Side-chain edits at the interface of an antibody Fv with a bacterial ABM domain-containing protein

The starting design is an antibody Fv that sits across a largely helical surface of its target, a bacterial ABM domain-containing protein, and reaches onto the adjoining loops and strands. All structures and changes in binding described here are computational predictions, with no confirmation by experiment.

Target sequence: MANITVLVSYRSLPDQIDLAKRDLTSLIATVQAIEADCGGITLLQDANDPTRFTLFENWPSQAVFLGPHMQQPHIQAFIQKAGAFLAGPPDISFWHPASRP

Starting design: VH: QVQLVQSGAEVKKPGASVKVSCKASGYTFIYQLINWVRQAPGQGLEWMGEILFLNGSTYYDEKFQGRVTMTRDTSISTAYMELSRLRSDDTAVYYCARLAQDDGNFGFYWGQGTTVTVSS VL: DIQMTQSPSFLSASVGDRVTITCRASQSVSSYLAWYQQKPEKAPKRLIYKASTLDSGVPSRFSGSGSGTEFTLTISSLQPEDFATYYCQQVLSNPKTFGQGTKLEIK

Predicted complex (target, then binder):
């Protein structure tokens, strides 16, 4: 199966940077612990804007990410509470390697 | 309660276009993938494509490339499927479907279907 | 594209029977398979996702099994409301293809 890279970008509310980082970190730990099909997630914070976060994620396919992954109770729970610390919905994009580093 | 309400039945002539709407109510989750599936009379289910409600990204089955356009309007929670250059074998019931949470239950929900009849 | 082949295409059975419907994928779909029930003139209803997980509110007489290329839907004791057409669908990759369906009729 070809794997897919998913970039998920959030902006925190200005006064909630630490909460956003903590809750995103906790979500990532949960996903990696219980979703066997997750190929890894790295949390990145923008070097010039600390309110901006990007998750670099590996999954089996776009279909798996958008369907079965999004059905997970921990994902649904995160989304319902996210408005307390995130400024809006994420930007989500899907990528294949164009060249190797 | 989650409801997916589709636009009403349509009768079209060959060569025309049809645009079917699918309005969601009863929830606020905007990350969902909207699937479009059709079923010709007496036939099985045929996946047409999908649109990610969040950013409008689409994937169309090769069979419909060049004739189908899927769009959405986030402000009214509505997805659209437009099929152009209709021919008689496009006569079918067209469904939208998506994941949603209803009263604490996660499920995969379907609209009621829209009958499109293409005849001369 | 991944092709999904169901068998049998048509099944006649009596209330109380155990029935099994098979779905085969042209290549591995891991466990990314869903099962749907459709009654005449109604929209489909998802019964099972991820090969074996029942959707909320689906009776426990329904079960799914399999991984890779071969999957089964089993109804352990057929009820009058179970006479319908059943479809499998792979959801590993786009296009998310359906099987051709299995019509289950009363004997």
């Amino acid at each position: 199966m070809a794997n897919i890279t998913v970039l998920v970008s959030y902006r925190s509310l200005p006064d909630q940077i630490d909460l956003a980082k903590r809750d995103l970190t906790s979500l990532i730990a949960t996903v990696q612990a219980i979703e066997a099909d997750c190929g890894g997630i790295t949390l990145l914070q923008d070097a010039n804007d600390p309110t901006r976060f990007t998750l670099f994620e590996n999954w089996p396919s776009q279909a798996v990410f958008l369907g079965p992954h999004m059905q997970q109770p921990h994902i649904q729970a995160f989304i319902q509470k996210a408005g307390a610390f995130l400024a809006g919905p994420p930007d989500i994009s899907f990528w294949h390697p164009a060249s190797r580093p | 309660q989650v409801q997916l309400v589709q636009s009403g039945a349509e009768v079209k002539k060959p060569g025309a276009s049809v645009k079917v709407s699918c309005k969601a109510s009863g929830y606020t989750f905007i990350y969902q993938l909207i699937n479009w599936v059709r079923q010709a009379p007496g036939q099985g289910l045929e996946w047409m494509g999908e649109i990610l409600f969040l950013n409008g990204s689409t994937y169309y089955d090769e069979k419909f490339q060049g004739r189908v356009t899927m769009t959405r309007d986030t402000s009214i929670s509505t997805a659209y499927m437009e099929l152009s250059r209709l021919r008689s074998d496009d006569t079918a019931v067209y469904y939208c479907a998506r994941l949603a949470q209803d009263d604490g239950n996660f499920g995969f929900y379907w609209g009621q279907g829209t009958t499109v009849t293409v005849s001369s | 594209d991944i092709q999904m082949t169901q068998s049998p295409s048509f099944l006649s059975a009596s209330v109380g029977d155990r029935v099994t419907i098979t779905c085969r994928a042209s290549q591995s779909v891991s466990s990314y398979l869903a099962w749907y029930q459709q009654k005449p003139e109604k929209a489909p209803k998802r019964l099972i996702y991820k090969a074996s997980t029942l959707d909320s509110g689906v009776p426990s007489r329904f079960s799914g099994s399999g991984s890779g290329t071969e999957f089964t839907l089993t109804i352990s004791s057929l009820q009058p409301e179970d006479f319908a057409t059943y479809y499998c669908q792979q959801v590993l990759s786009n296009p998310k293809t359906f099987g051709q369906g299995t019509k289950l009729e009363i004997k």

Binder residues carry the prefix H: for the heavy chain or L: for the light chain, while target residues have none. Numbering is sequential along each chain and follows no antibody scheme.

The heavy chain covers a hydrophobic stretch that includes L66, M70, I79, P89, P90 and I92, and its CDR-H3 extends to Q71, Q76 and Q80. The light chain lies against D37, S61, A63, V64, P68 and their surroundings. Each variant is compared with the parent sequence, meaning the best design up to that point.

The edit H:L99N, in CDR-H3, leaves predicted binding about unchanged and is not kept. Leucine rests against M70 and Q71, whereas asparagine retains only Q71. The contact of H:I30 with P89 also disappears, as do the hydrogen bonds from H:N55 to the I92 backbone and from H:Q101 to Q80. These interactions appear to be dispensable in this setting.

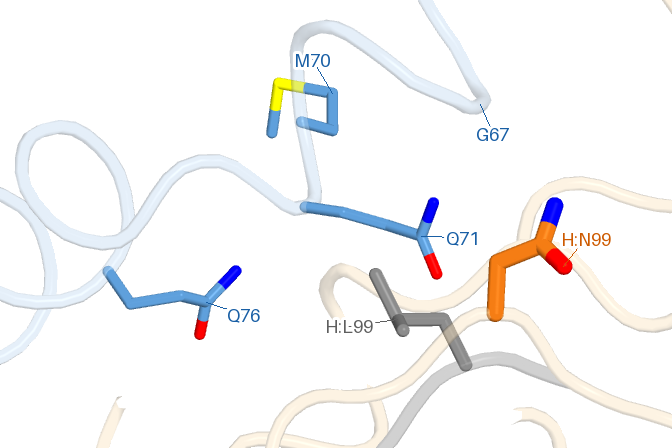
H:L99N beside G67, M70, Q71 and Q76, with the old side chain in gray, the new one in orange and target residues in blue. These views use one predicted model apiece and draw its polar contacts as dashes; the text goes by what most predictions agree on, which may be fewer bonds.

With L:K96R in CDR-L3, the Fv is predicted to bind better. Both side chains lie against A63, but arginine adds a hydrogen bond to its backbone. The guanidinium group preserves the positive charge while offering longer reach and more donors, which probably suits an exposed backbone carbonyl. This variant becomes the parent sequence.

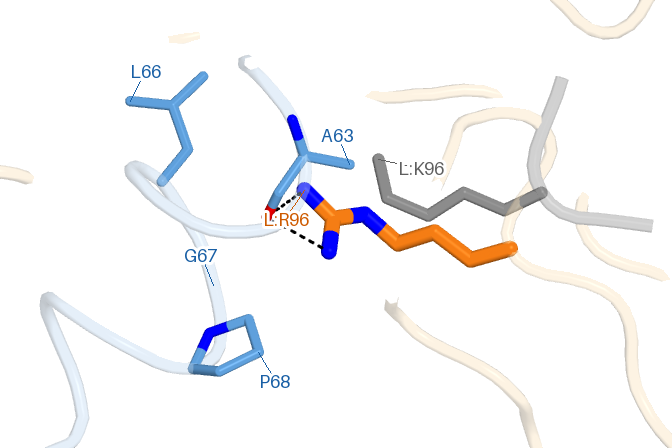
L:K96R with target residues A63, L66, G67 and P68.

H:F29W, in CDR-H1, has an essentially neutral predicted effect. In the current parent sequence, phenylalanine contacts only I79. The larger indole also reaches Q76 and Q80, while H:Y31 gains P89 and H:F106 gains P73. Covering more surface here brings no evident benefit, and the edit is set aside.

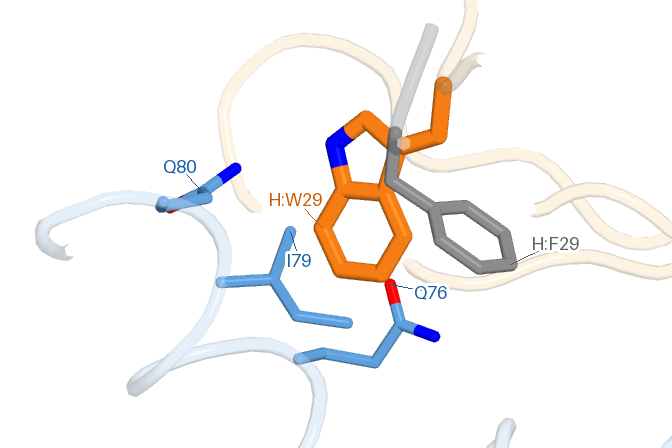
H:F29W near Q76, I79 and Q80.

A variant combining H:Y27G, H:Y31H, H:L54P and L:Y32G is predicted to bind far worse and is discarded. It cannot be placed reliably on the target, so only the former contacts are informative. H:Y27 has no stable partner, but H:Y31 hydrogen-bonds to Y10 and lies among M70, I79, P90 and I92. H:L54 covers P89 and I92, and L:Y32 engages D37, V64 and P68. Both chains thus give up interface side chains, and this variant alone cannot apportion the loss.

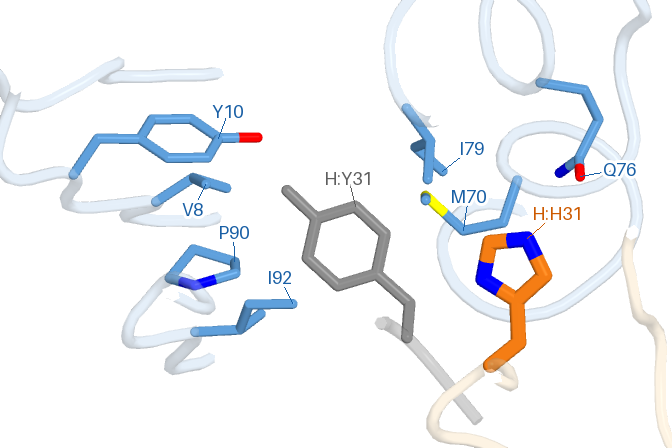
H:Y31H, with the variant overlaid on the pose of the parent sequence, among V8, Y10, M70, Q76, I79, P90 and I92.

Made alone, the CDR-L1 edit L:Y32G gives a large predicted loss, again with no dependable binding pose. The tyrosine forms a hydrogen bond to D37 and fits against D37, V64 and P68. Glycine can supply neither hydroxyl nor ring, and may also loosen the loop. This edit could suffice to explain the preceding result, although that does not show the accompanying edits to be harmless. Tyrosine stays.

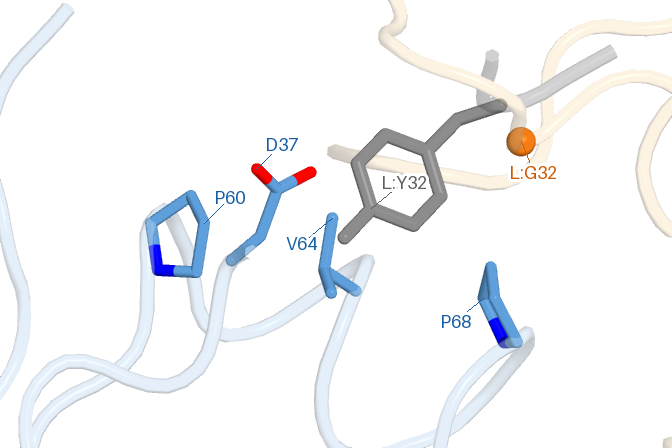
L:Y32G, overlaid on the pose of the parent sequence, with D37, P60, V64 and P68.

The H:L33W variant is expected to be a much weaker binder and is rejected. This CDR-H1 leucine makes a hydrophobic contact with L66, and with tryptophan in its place the orientation of the Fv becomes uncertain. A plausible inference is that the space beside L66 matches leucine and cannot accommodate a rigid, bulky indole.

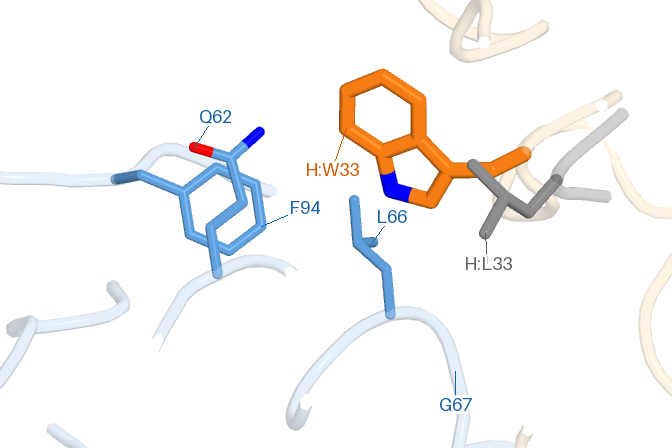
H:L33W, overlaid on the pose of the parent sequence, with Q62, L66, G67 and F94.

After H:A100G in CDR-H3, predicted binding is improved, and the edit is carried forward. Neither residue has a persistent contact with the target, and the only change elsewhere is that H:Q101 stops packing against Q80. The contacts do not explain the gain, though glycine may let the loop adopt a less strained conformation.

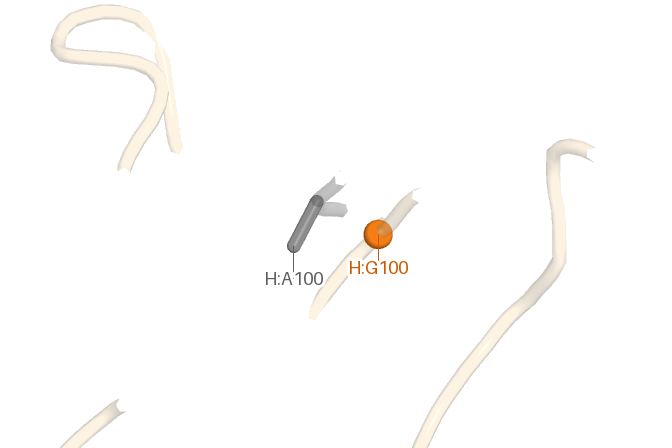
H:A100G, with no target residue near enough to be drawn.

L:S93Y, in CDR-L3, has a strongly negative predicted effect and is dropped. Serine only grazes S61 and A63, yet the tyrosine variant has no well-defined position on the target. Since there is little contact to lose, the added bulk is the likelier cause, perhaps through crowding of a loop that approaches the target backbone.

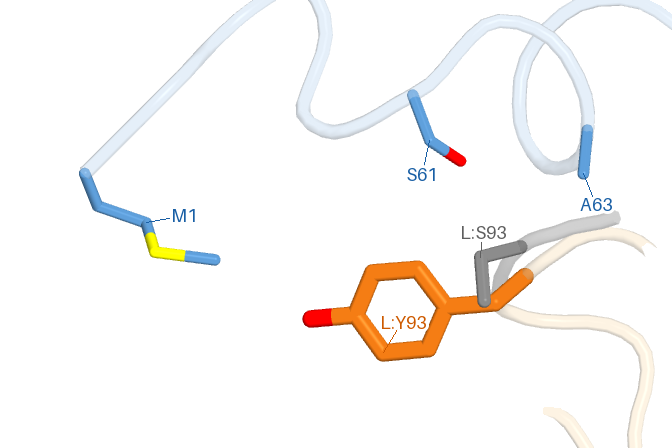
L:S93Y with M1, S61 and A63.

With H:F29S, predicted binding is about the same, so the parent sequence stands. The phenyl ring leans on I79, which serine scarcely reaches. As neither enlarging nor shrinking this side chain makes a clear difference, the position seems to contribute little despite lying at the interface.

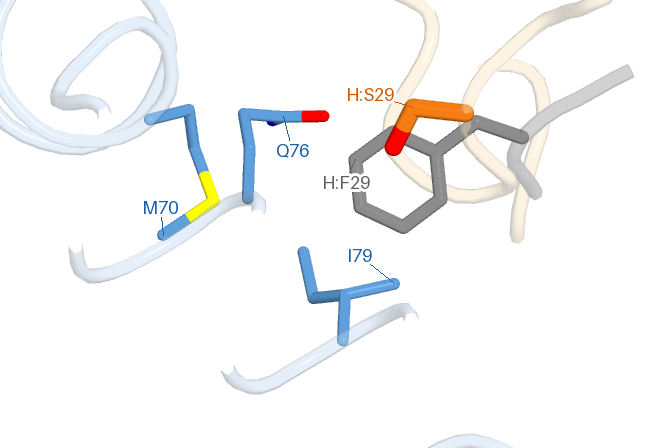
H:F29S near M70, Q76 and I79.

The CDR-L3 edit L:V91E yields a predicted gain and enters the parent sequence. Valine and glutamate both sit against P68, and no new hydrogen bond or salt bridge to the target appears, so the contacts leave the result unexplained. Possibly the methylene groups of glutamate maintain the packing while its carboxylate suits the polar surroundings.

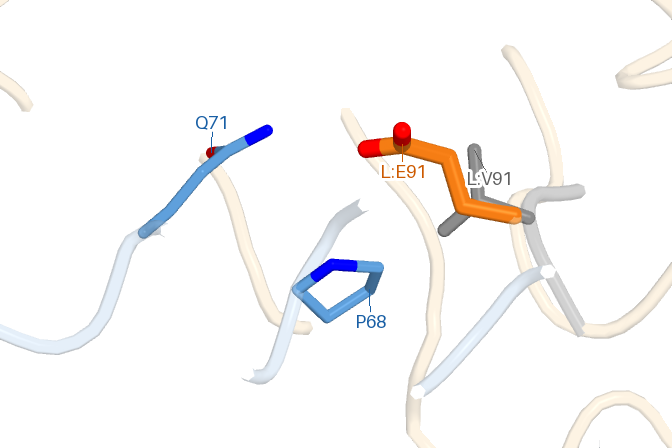
L:V91E beside P68 and Q71.

H:Q32Y, in CDR-H1, produces no appreciable change in predicted binding and is not adopted. Glutamine merely brushes Q76, whereas tyrosine lies against it and forms a hydrogen bond. H:Q101 also regains its packing with Q80, but H:F29 loses the contact with Q76 that it has in the current parent sequence. These changes may offset one another, and an exposed hydrogen bond often adds little because it replaces one with water.

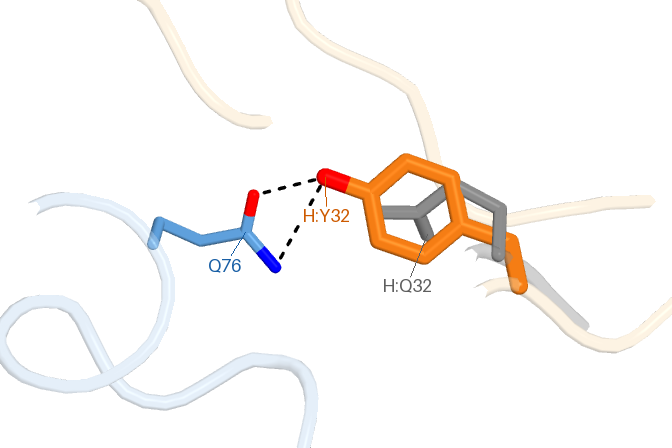
H:Q32Y next to Q76.

The variant carrying H:F29S, H:I30L, H:Y31W and H:F106I is predicted to bind better, and all four edits are retained. H:S29 largely withdraws from Q76 and I79, while H:L30 keeps the contact that isoleucine makes with P89. H:W31 holds on to M70, I79 and P90, gives up P89 and adds F65 and I92. H:I106 stays on Q76 and exchanges Q80 for P73, and the unedited H:Y27 acquires a hydrogen bond to Q76. Fuller occupation of the hydrophobic pocket by the indole is an attractive explanation, but no single edit can be credited. Only H:F29S has been examined alone, with a neutral result in an earlier parent sequence.

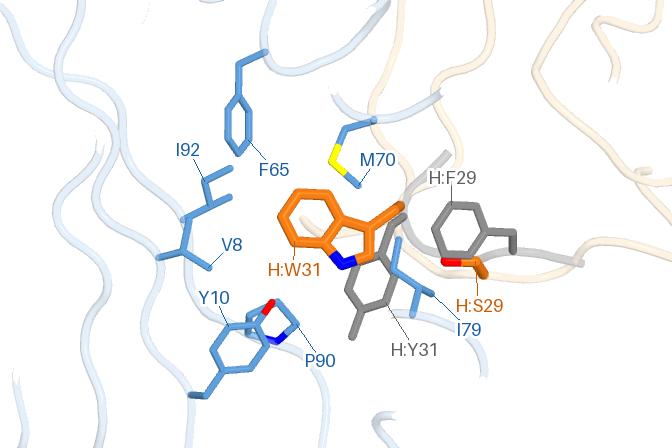
H:Y31W and H:F29S with V8, Y10, F65, M70, I79, P90 and I92.

H:L33G greatly reduces predicted binding and is not kept. The contact with L66 vanishes, H:W31 loses F65 and I92, and H:Y27 no longer bonds to Q76. A new contact between H:W31 and Y10 and a hydrogen bond from H:N55 to the I92 backbone do not compensate. Taken with H:L33W, this suggests a requirement for intermediate size, with leucine filling the space at L66 and perhaps helping to position the rest of CDR-H1.

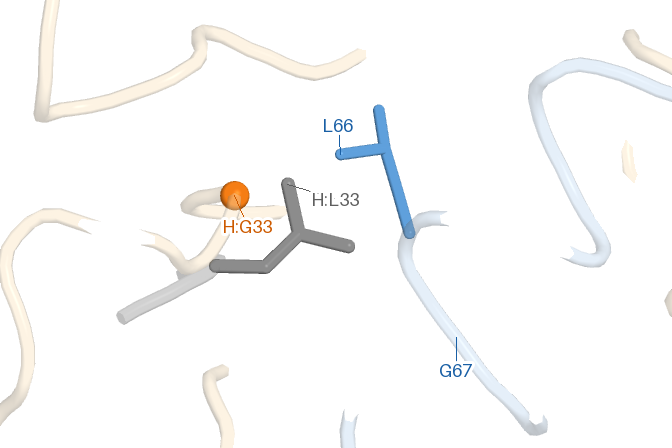
H:L33G beside L66 and G67.

For L:N94D in CDR-L3, the predicted loss is large, and asparagine is retained. Both residues make only glancing contact with A63, and the sole interaction lost is the hydrogen bond from H:Y27 to Q76. The contacts hardly account for so large an effect. Because the side chains are similar in shape, the cause may be the new negative charge, in a loop already bearing L:E91, or the removal of an amide donor.

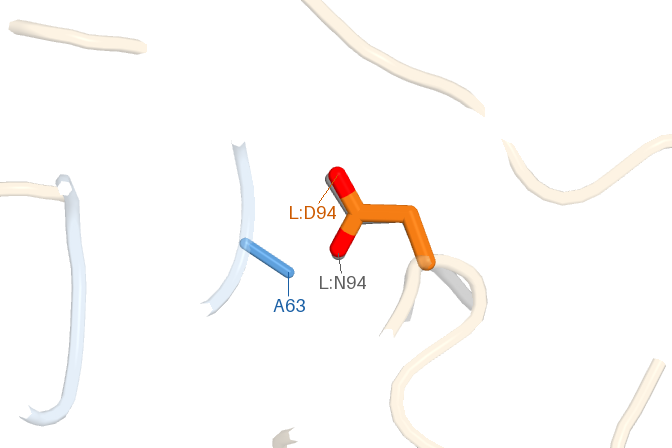
L:N94D next to A63.

H:L54S, in CDR-H2, is expected to give a weaker binder, and the parent sequence is kept. Leucine spans P89, P90 and I92, while serine makes no lasting contact. H:W31 again loses F65 and I92, although it gains P89, and the bond from H:Y27 to Q76 is absent. A small polar side chain probably leaves this nonpolar patch uncovered and lets the neighboring CDR-H1 shift.

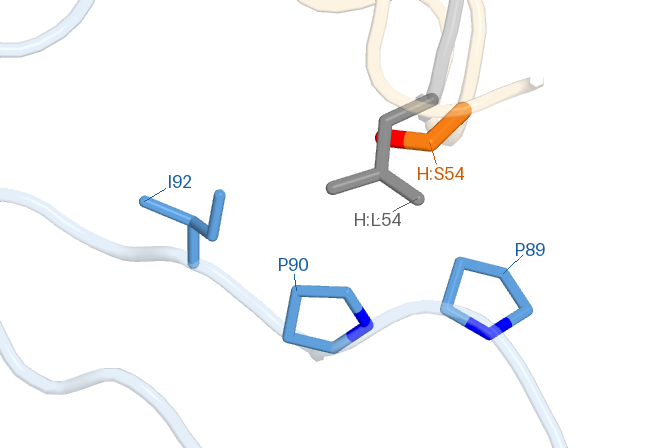
H:L54S with P89, P90 and I92.

The best design overall carries H:F29S, H:I30L, H:Y31W, H:A100G, H:F106I, L:V91E and L:K96R. It is predicted to bind far better than the starting design, and its interface is modelled with confidence.

Final design: VH: QVQLVQSGAEVKKPGASVKVSCKASGYTSLWQLINWVRQAPGQGLEWMGEILFLNGSTYYDEKFQGRVTMTRDTSISTAYMELSRLRSDDTAVYYCARLGQDDGNIGFYWGQGTTVTVSS VL: DIQMTQSPSFLSASVGDRVTITCRASQSVSSYLAWYQQKPEKAPKRLIYKASTLDSGVPSRFSGSGSGTEFTLTISSLQPEDFATYYCQQELSNPRTFGQGTKLEIK

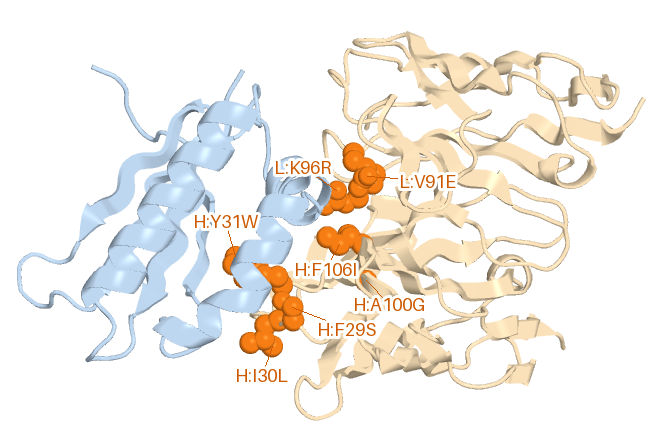
The whole final complex, with the target in pale blue, the binder in pale orange and the side chains that differ from the start as orange spheres.

Against this target, the predictions favor well-fitted hydrophobic side chains on the heavy chain: H:L33 against L66, and H:L54 across P89, P90 and I92. They also favor a large aromatic, H:W31, among F65, M70, I79, P90 and I92, although its support comes only in combination with H:S29, H:L30 and H:I106. On the light chain, they favor the ring and hydroxyl of L:Y32 at D37, V64 and P68, and the long hydrogen-bond donor L:R96 at the A63 backbone. L:E91 beside P68 and H:G100 within CDR-H3 are preferred for less evident reasons.

Extra contact from H:W29 or H:Y32 offers no clear predicted advantage. The predictions argue against stripping the side chain from L:Y32 or H:L33, placing bulky aromatics at H:L33 or L:S93, making H:L54 small and polar, and replacing the neutral amide of L:N94 with aspartate.